The surface this binder covers is built around an exposed β-strand of a site-specific integrase from Bacteroidota. It takes in the loop leading into that strand, one face of a neighboring helix, and a segment near the N-terminus that mixes basic and aromatic residues.

The target sequence, which may be a single domain of the protein, is: MARSRKKFDYGEGKYYFTIKSIPNNITMHRDTKEAAQEAYRKYKAIGKTVEWQGRWGGKKFAETTAPSMSK

The starting design, a minibinder of 89 residues, is: SPPLNLHVPLDLPDKPGKKVKIHNEIDNGKGVQVIDIVAKSPAEAARKHRREMRKVAKSLSKSQRRTLAASTRNILDLLAIYEVVEGPQ

Predicted starting complex, target first:
């Protein structure tokens, strides 16, 4: 029985956020903090529930404070 | 049958020339399938995703198929929103 890889590998230095939905969350990312913040704000503005994860450092997320909606 | 567990990272570019990527990790309780979709546009990604999910559904229970269909609808809706809200110039 062939088995596909189970675990998603986050990209080091990339910025992640997750759109919360049922039945599963949808994770998105950008290469830069500014691009990720802009995308995060756009999806929140249209009514999505969005969780900021931060920058992936290889073992844990850093810069985990959610962006303000004012910019 | 066990619940279907899904993890679906999306790479939706903010620059022209970059491809749309959808990574699906689908755990049906017996194993995990990984389905990677790469497309030139959100519309192509949506067509490929729907096609691949139809294939995955064949091995799922009725309740698991309902979960997969709901996930597919959400992803397709998000692709449509992305195209309107932040698609490449």
């Amino acid at each position: 029985m062939a088995r596909s890889r189970k675990k998603f590998d986050y990209g080091e230095g990339k910025y992640y956020f997750t759109i919360k939905s049922i039945p599963n969350n949808i994770t998105m990312h950008r290469d830069t903090k500014e691009a990720a913040q802009e995308a995060y704000r756009k999806y929140k503005a249209i009514g999505k529930t969005v969780e900021w994860q931060g920058r992936w450092g290889g073992k844990k997320f850093a810069e985990t404070t959610a962006p303000s909606m004012s910019k | 049958s066990p619940p279907l567990n899904l993890h679906v990272p999306l790479d939706l570019p903010d620059k022209p020339g970059k491809k749309v990527k959808i990574h699906n990790e689908i755990d049906n309780g017996k194993g995990v399938q990984v389905i990677d979709i790469v497309a030139k546009s959100p519309a192509e990604a949506a067509r490929k995703h729907r096609r691949e999910m139809r294939k995955v559904a064949k091995s799922l229970s009725k309740s698991q198929r309902r979960t997969l269909a709901a996930s597919t609808r959400n992803i397709l809706d998000l692709l449509a929103i992305y195209e309107v809200v932040e698609g490449p110039q």

The binder's first strand pairs with the target strand at T27, and the loop after it reaches target M28 and R30. Its second and third strands meet the target's K6, K7 and F8, while its second helix runs from target P23 across to K42, Y43 and I46.

Each design below is made from the template, the best variant so far, and ranked against it; mutated positions are always the binder's. All structures and outcomes reflect how a structure prediction model sees the interface, and none has been measured in a laboratory.

The first design combines L to K at position 12 with E to R at position 25, and predicted affinity falls. In the binder's loop, lysine keeps the backbone hydrogen bond to target R30 but gives up leucine's packing against M28. In the second strand, glutamate lies against target K6 and K7 and hydrogen bonds to the backbone of F8, whereas arginine only grazes S4 and R5. Both mutations bring positive charge toward basic residues, so either could be responsible.

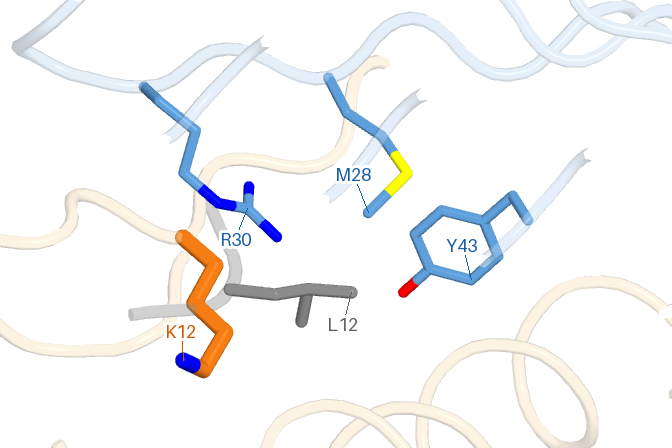
L to K at position 12 near target M28, R30 and Y43, with the old side chain gray, the new one orange and the target's residues blue. Here and below, any dashes link polar atoms that lie close in one sampled model; the text counts only contacts that most of the models share.

K to W at position 18, together with A to I at position 70, is strongly disfavored by the calculation. In the template, the loop lysine forms a salt bridge with target D31, and the alanine, in the second helix, rests on target P23. The variant cannot be placed reliably on the target, so its contacts are unknown. A lost charge pair and crowding at the proline are both plausible causes.

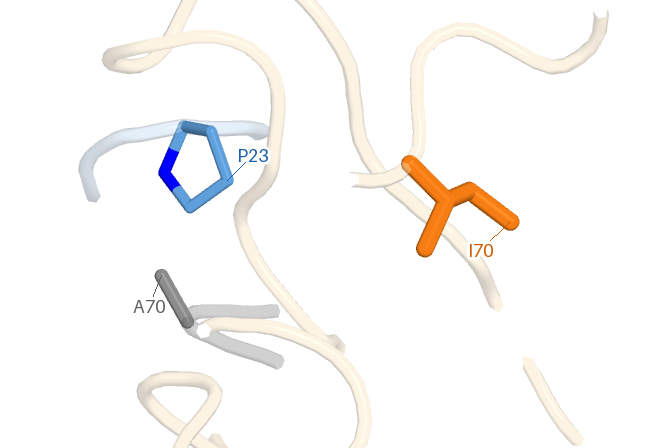
A to I at position 70 beside target P23, with the variant laid onto the template's pose.

With V to I at position 85, predicted affinity rises sharply. Valine, at the end of the second helix, contacts only target K42. Isoleucine packs against K42, Y43 and I46 and adds a backbone hydrogen bond to K42. Its extra carbon appears to fill the space between the two helices, where the lysine stem, tyrosine ring and isoleucine offer a nonpolar surface. This design becomes the template.

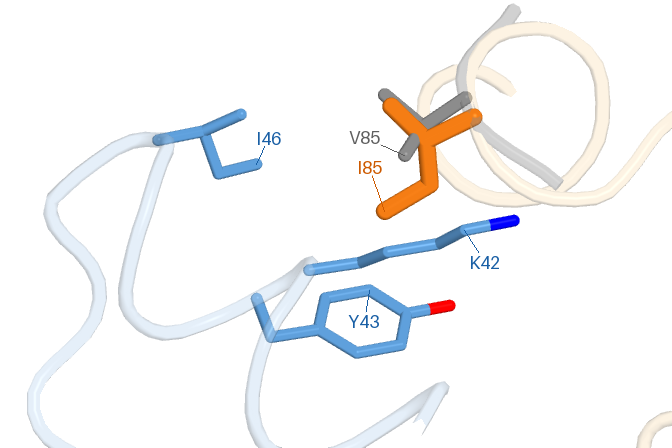
V to I at position 85, with target K42, Y43 and I46.

Pairing L to V at position 12 with E to M at position 86 is expected to hurt. Valine preserves the contacts with target M28 and R30. Glutamate, just past the second helix, makes a salt bridge to target R30 and both hydrogen bonds and packs with Y43; methionine merely brushes K42. Binder I81 also loses touch with Y43. The contacts point toward position 86, although the pair does not isolate it.

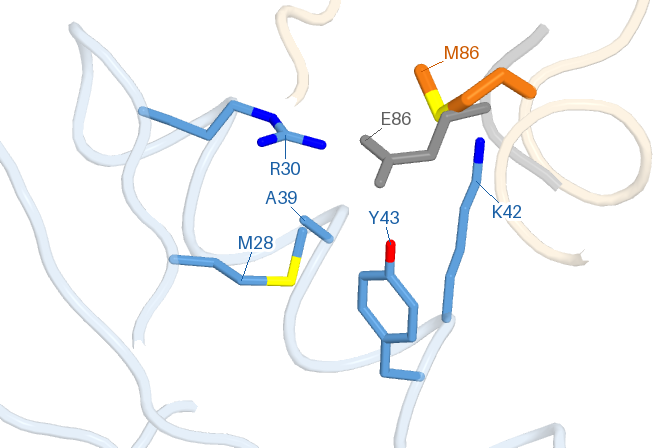
E to M at position 86, with target M28, R30, A39, K42 and Y43.

The design carrying D to T at position 11 and H to F at position 49 is far inferior by the score. Threonine, in the first strand, keeps aspartate's packing with target H29 and adds a hydrogen bond to it, while binder V8 gains backbone pairing with target T27. Position 49, in the first helix, has no lasting target contact in either form. These contacts do not explain the result.

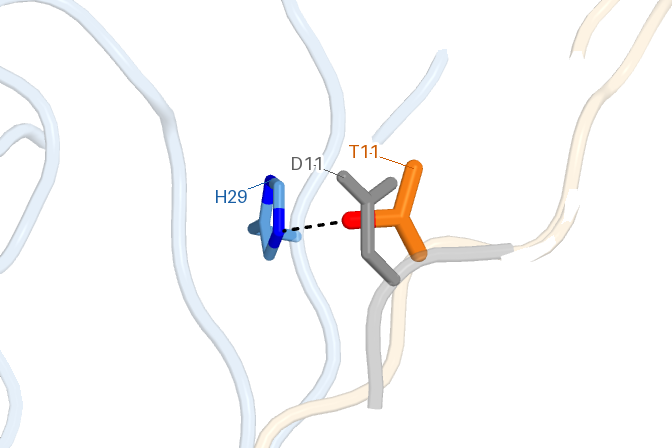
D to T at position 11, with target H29.

P to F at position 9, made with P to A at position 42, is favored by the calculation. Proline in the first strand touches only target F8, but phenylalanine reaches F8, Y10 and T27. Next to it, binder V8 gains packing with target I26 and backbone pairing with T27. Elsewhere binder D77 forms a salt bridge to target K48, while binder H7, I75 and I85 lose packing with target F8, I26 and I46, respectively. An aromatic ring probably suits this aromatic patch, and removing proline may make the strand more regular. Position 42, in the first helix, makes no steady target contact but could still contribute. Both mutations enter the template.

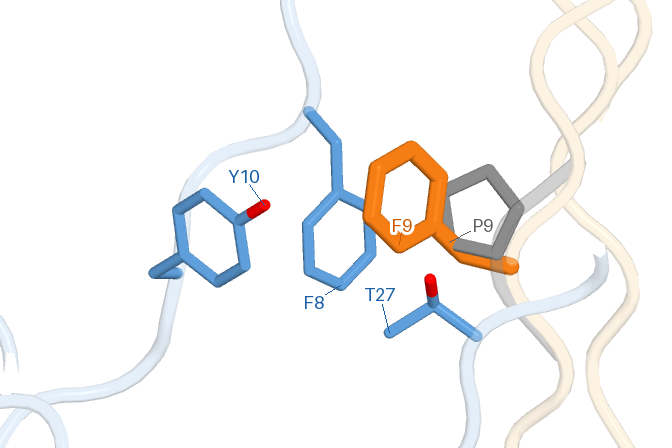
P to F at position 9, with target F8, Y10 and T27.

I to V at position 75 leaves predicted affinity about the same. Both side chains only skim target I26 from the second helix, so the deleted carbon seems to matter little. Binder L78 gains contact with target I19, but the template keeps its isoleucine.

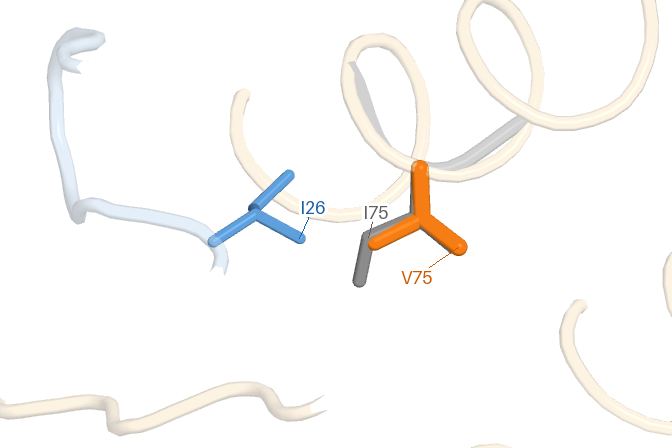
I to V at position 75, with target I26.

S to V at position 71 is expected to hurt. From the second helix, serine rests against target P23 and hydrogen bonds to N24. Valine touches both but has no hydroxyl to offer. New hydrogen bonds join binder H7, V8 and N74 to target T27, N25 and N24, respectively, while binder L6 loses its packing with target N24 and binder D77 loses its salt bridge. The target loop seems to prefer a small polar partner here.

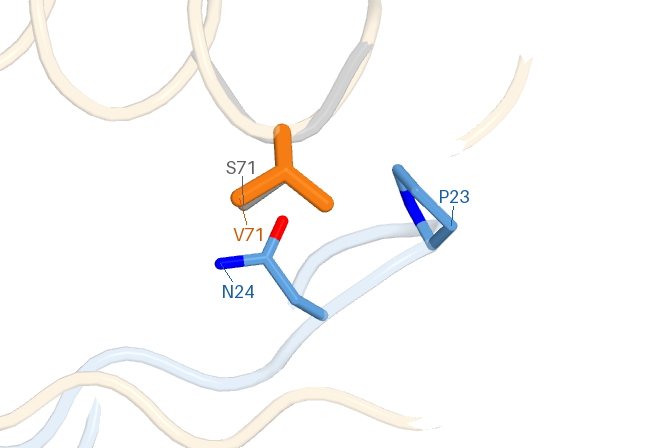
S to V at position 71, with target P23 and N24.

With S to L at position 71, predicted affinity also falls. Leucine packs against target N24 but loses both the hydrogen bond and the contact with P23. Binder L6 and H7 find new contacts nearby, while binder V8 leaves target I26 and the salt bridge from binder D77 again disappears. As with valine, added hydrophobic bulk apparently cannot replace the hydroxyl, and serine stays.

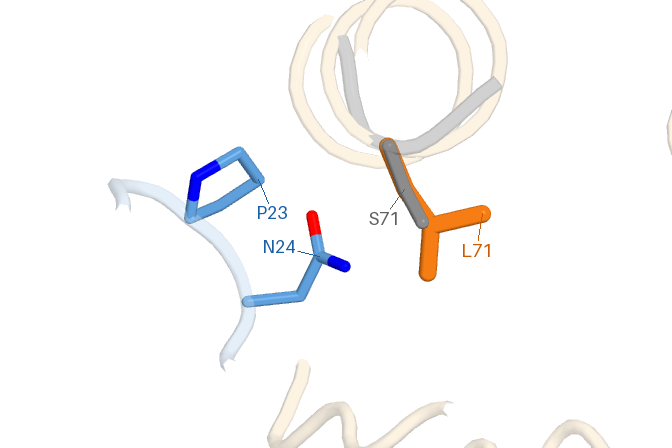
S to L at position 71, with target P23 and N24.

Combining L to V at position 10 with E to W at position 86 is roughly neutral by the score. In the first strand, valine keeps leucine's contacts with target I26 and T27 and adds packing with M28 and backbone pairing with H29. Tryptophan trades glutamate's polar bonds for packing across target E38, A39, K42 and Y43. Some packing is gained elsewhere, and binder I85 loses its backbone hydrogen bond. Gains and losses may cancel, and neither mutation is retained.

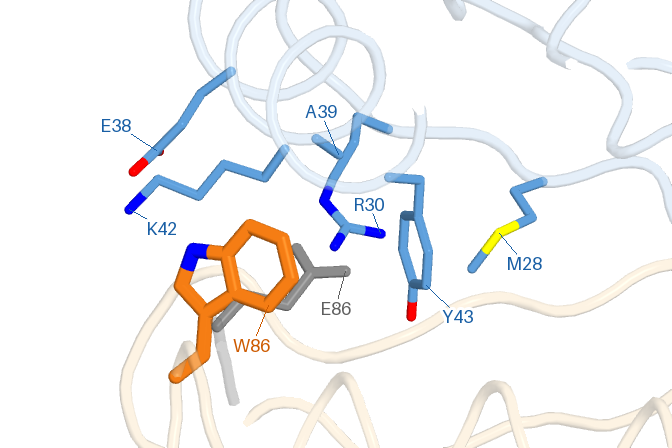
E to W at position 86, with target M28, R30, E38, A39, K42 and Y43.

L to F at position 12 with S to N at position 71 is heavily disfavored by the calculation. Phenylalanine lies against target M28 and R30, but the backbone hydrogen bond to R30 is gone, and binder D14 sits near the like charge of target D31. Asparagine keeps a hydrogen bond to target N24 while losing P23. The bulky ring may displace the binder's loop, though position 71 could share the cost.

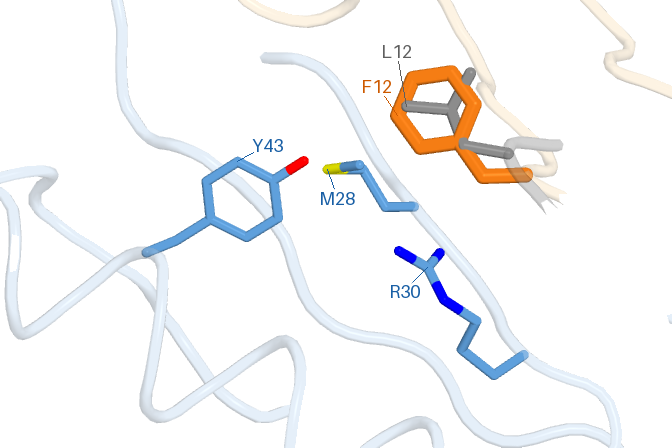
L to F at position 12, with target M28, R30 and Y43.

H to K at position 7, together with N to V at position 24, is expected to help. Neither position, in the binder's first and second strands, holds a steady contact with the target before or after, and the salt bridge from binder D77 to target K48 is lost. The interface therefore offers no explanation. Valine's preference for β-strands might stabilize the binder's sheet, but that is conjecture. Both mutations are carried forward.

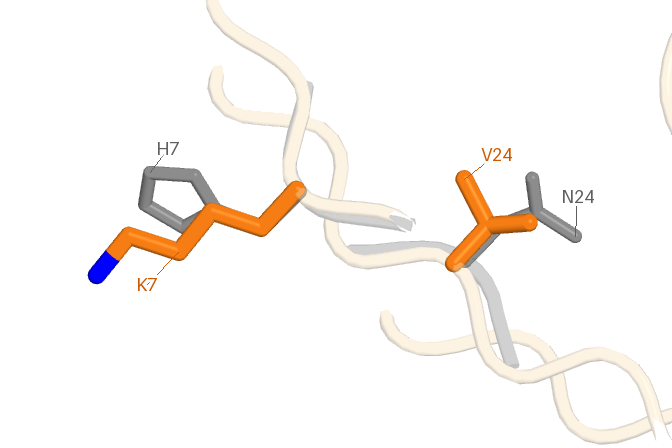
H to K at position 7 and N to V at position 24, with no target residue close enough to be drawn.

When L to F at position 12 accompanies E to R at position 25, predicted affinity falls steeply. Phenylalanine retains target M28, but again the backbone bond to R30 is lost and binder D14 approaches target D31. Arginine makes only glancing contact with target K6 and K7, where glutamate packs against K7 and bonds to the backbone of F8. Each mutation has appeared in another disfavored pair, which casts suspicion on both without separating their effects.

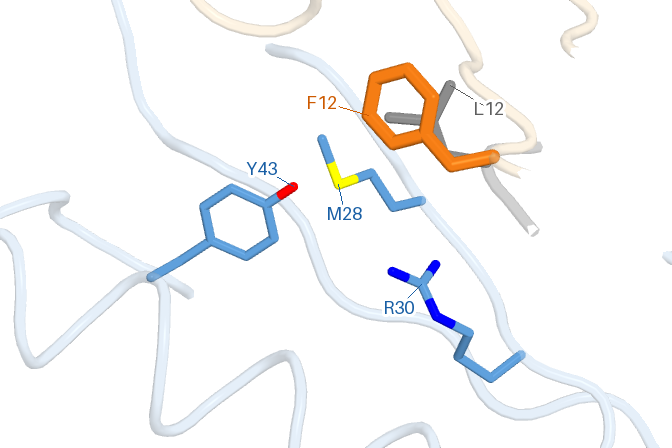
L to F at position 12, shown among target M28, R30 and Y43.

V to A at position 8 makes little difference to the calculation. Alanine preserves both the packing with target I26 and the backbone pairing with T27, and binder D36 gains a hydrogen bond to target S4. This strand position seems to work mainly through its backbone. The template keeps valine.

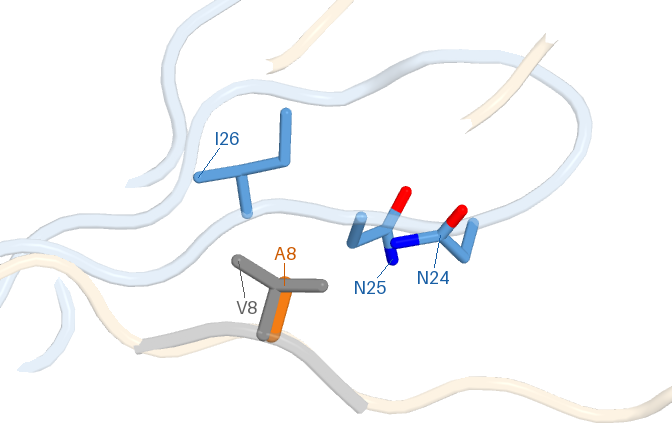
V to A at position 8, with target N24, N25 and I26.

The design with E to V at position 25 and I to V at position 85 is inferior by the score. Position 25 loses its hold on target K7 and F8. Position 85 withdraws from target Y43, loses its backbone hydrogen bond and scarcely reaches K42. Binder V34 and I81 also lose packing with target K6 and Y43, respectively. The result agrees with the earlier comparison of valine and isoleucine alone, and leaves glutamate's share uncertain.

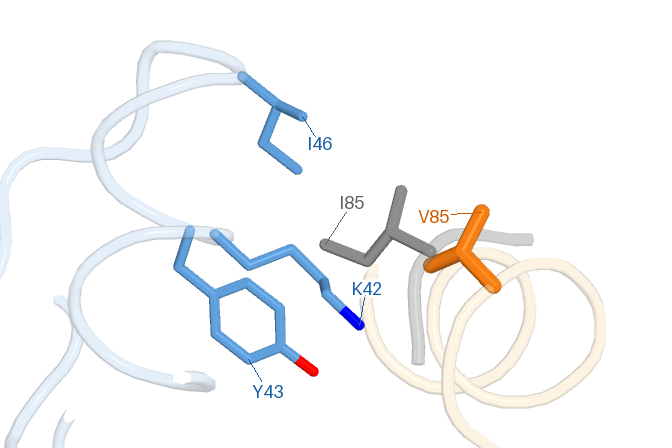
I to V at position 85, with target K42, Y43 and I46.

L to K at position 6 plus F to H at position 9 is disfavored by the calculation. Both first-strand positions keep their partners: target N24 for position 6, and F8, Y10 and T27 for position 9. Only the packing of binder V34 against target K6 is lost, so the contacts explain little. The more polar side chains may simply gain less from burial against the same surfaces.

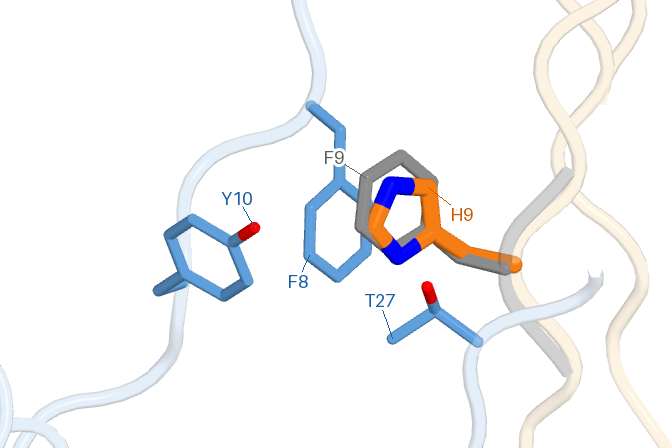
F to H at position 9, with target F8, Y10 and T27.

D to N at position 11, paired with V to E at position 34, is expected to hurt. Asparagine meets target H29 as aspartate does. In the third strand, valine lies against target R5 and K6, whereas glutamate only brushes R5 and forms no salt bridge despite its complementary charge. Lost packing is a plausible cause, though removing the charge at position 11 may also matter. The template is unchanged.

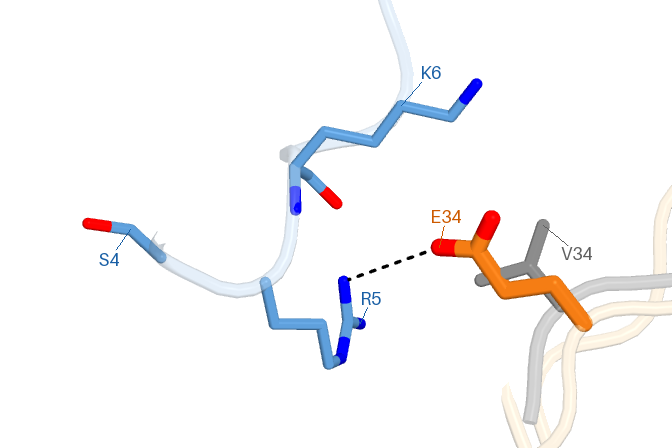
V to E at position 34, with target S4, R5 and K6.

The best design of the series carries H to K at position 7, P to F at position 9, N to V at position 24, P to A at position 42 and V to I at position 85. It is far superior to the start by the score, and its interface is predicted with confidence.

Its sequence is: SPPLNLKVFLDLPDKPGKKVKIHVEIDNGKGVQVIDIVAKSAAEAARKHRREMRKVAKSLSKSQRRTLAASTRNILDLLAIYEVIEGPQ

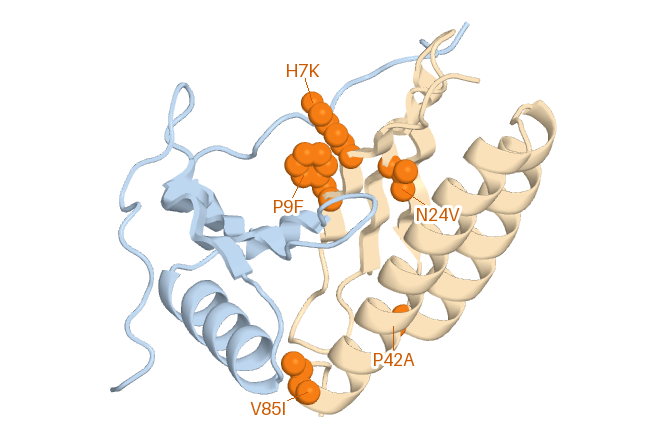
The whole final complex, with the target pale blue, the binder pale orange and the side chains that differ from the start as orange spheres.

Against this target, the predictions favor a binder strand whose backbone pairs with target T27 through positions 8 and 10, where smaller aliphatic side chains appear tolerated. Between them, phenylalanine at position 9 covers target F8 and Y10, although its support comes from paired mutations. Leucine at position 12 combines packing on target M28 with a backbone bond to R30; every design placing lysine, valine or phenylalanine there is disfavored, always in company with another mutation.

Along the binder's second helix, the clearest preferences are isoleucine at position 85, reaching the target helix at K42 and Y43, and a small hydrogen-bonding serine at position 71, facing target P23 and N24. Between them, binder N74 bonds to the backbone of target I22, and binder L78 and I81 supply hydrophobic packing. Position 86 seems to need a side chain that engages the target, either glutamate bonding to R30 and Y43 or possibly tryptophan lying along the helix. Beside the target's basic N-terminal segment, the favored designs keep glutamate at position 25 and valine at position 34. The predictions argue against valine or leucine at position 71 and a shorter side chain at position 85, and, less directly, against positive charge at positions 12 and 25 or an aromatic ring at position 12.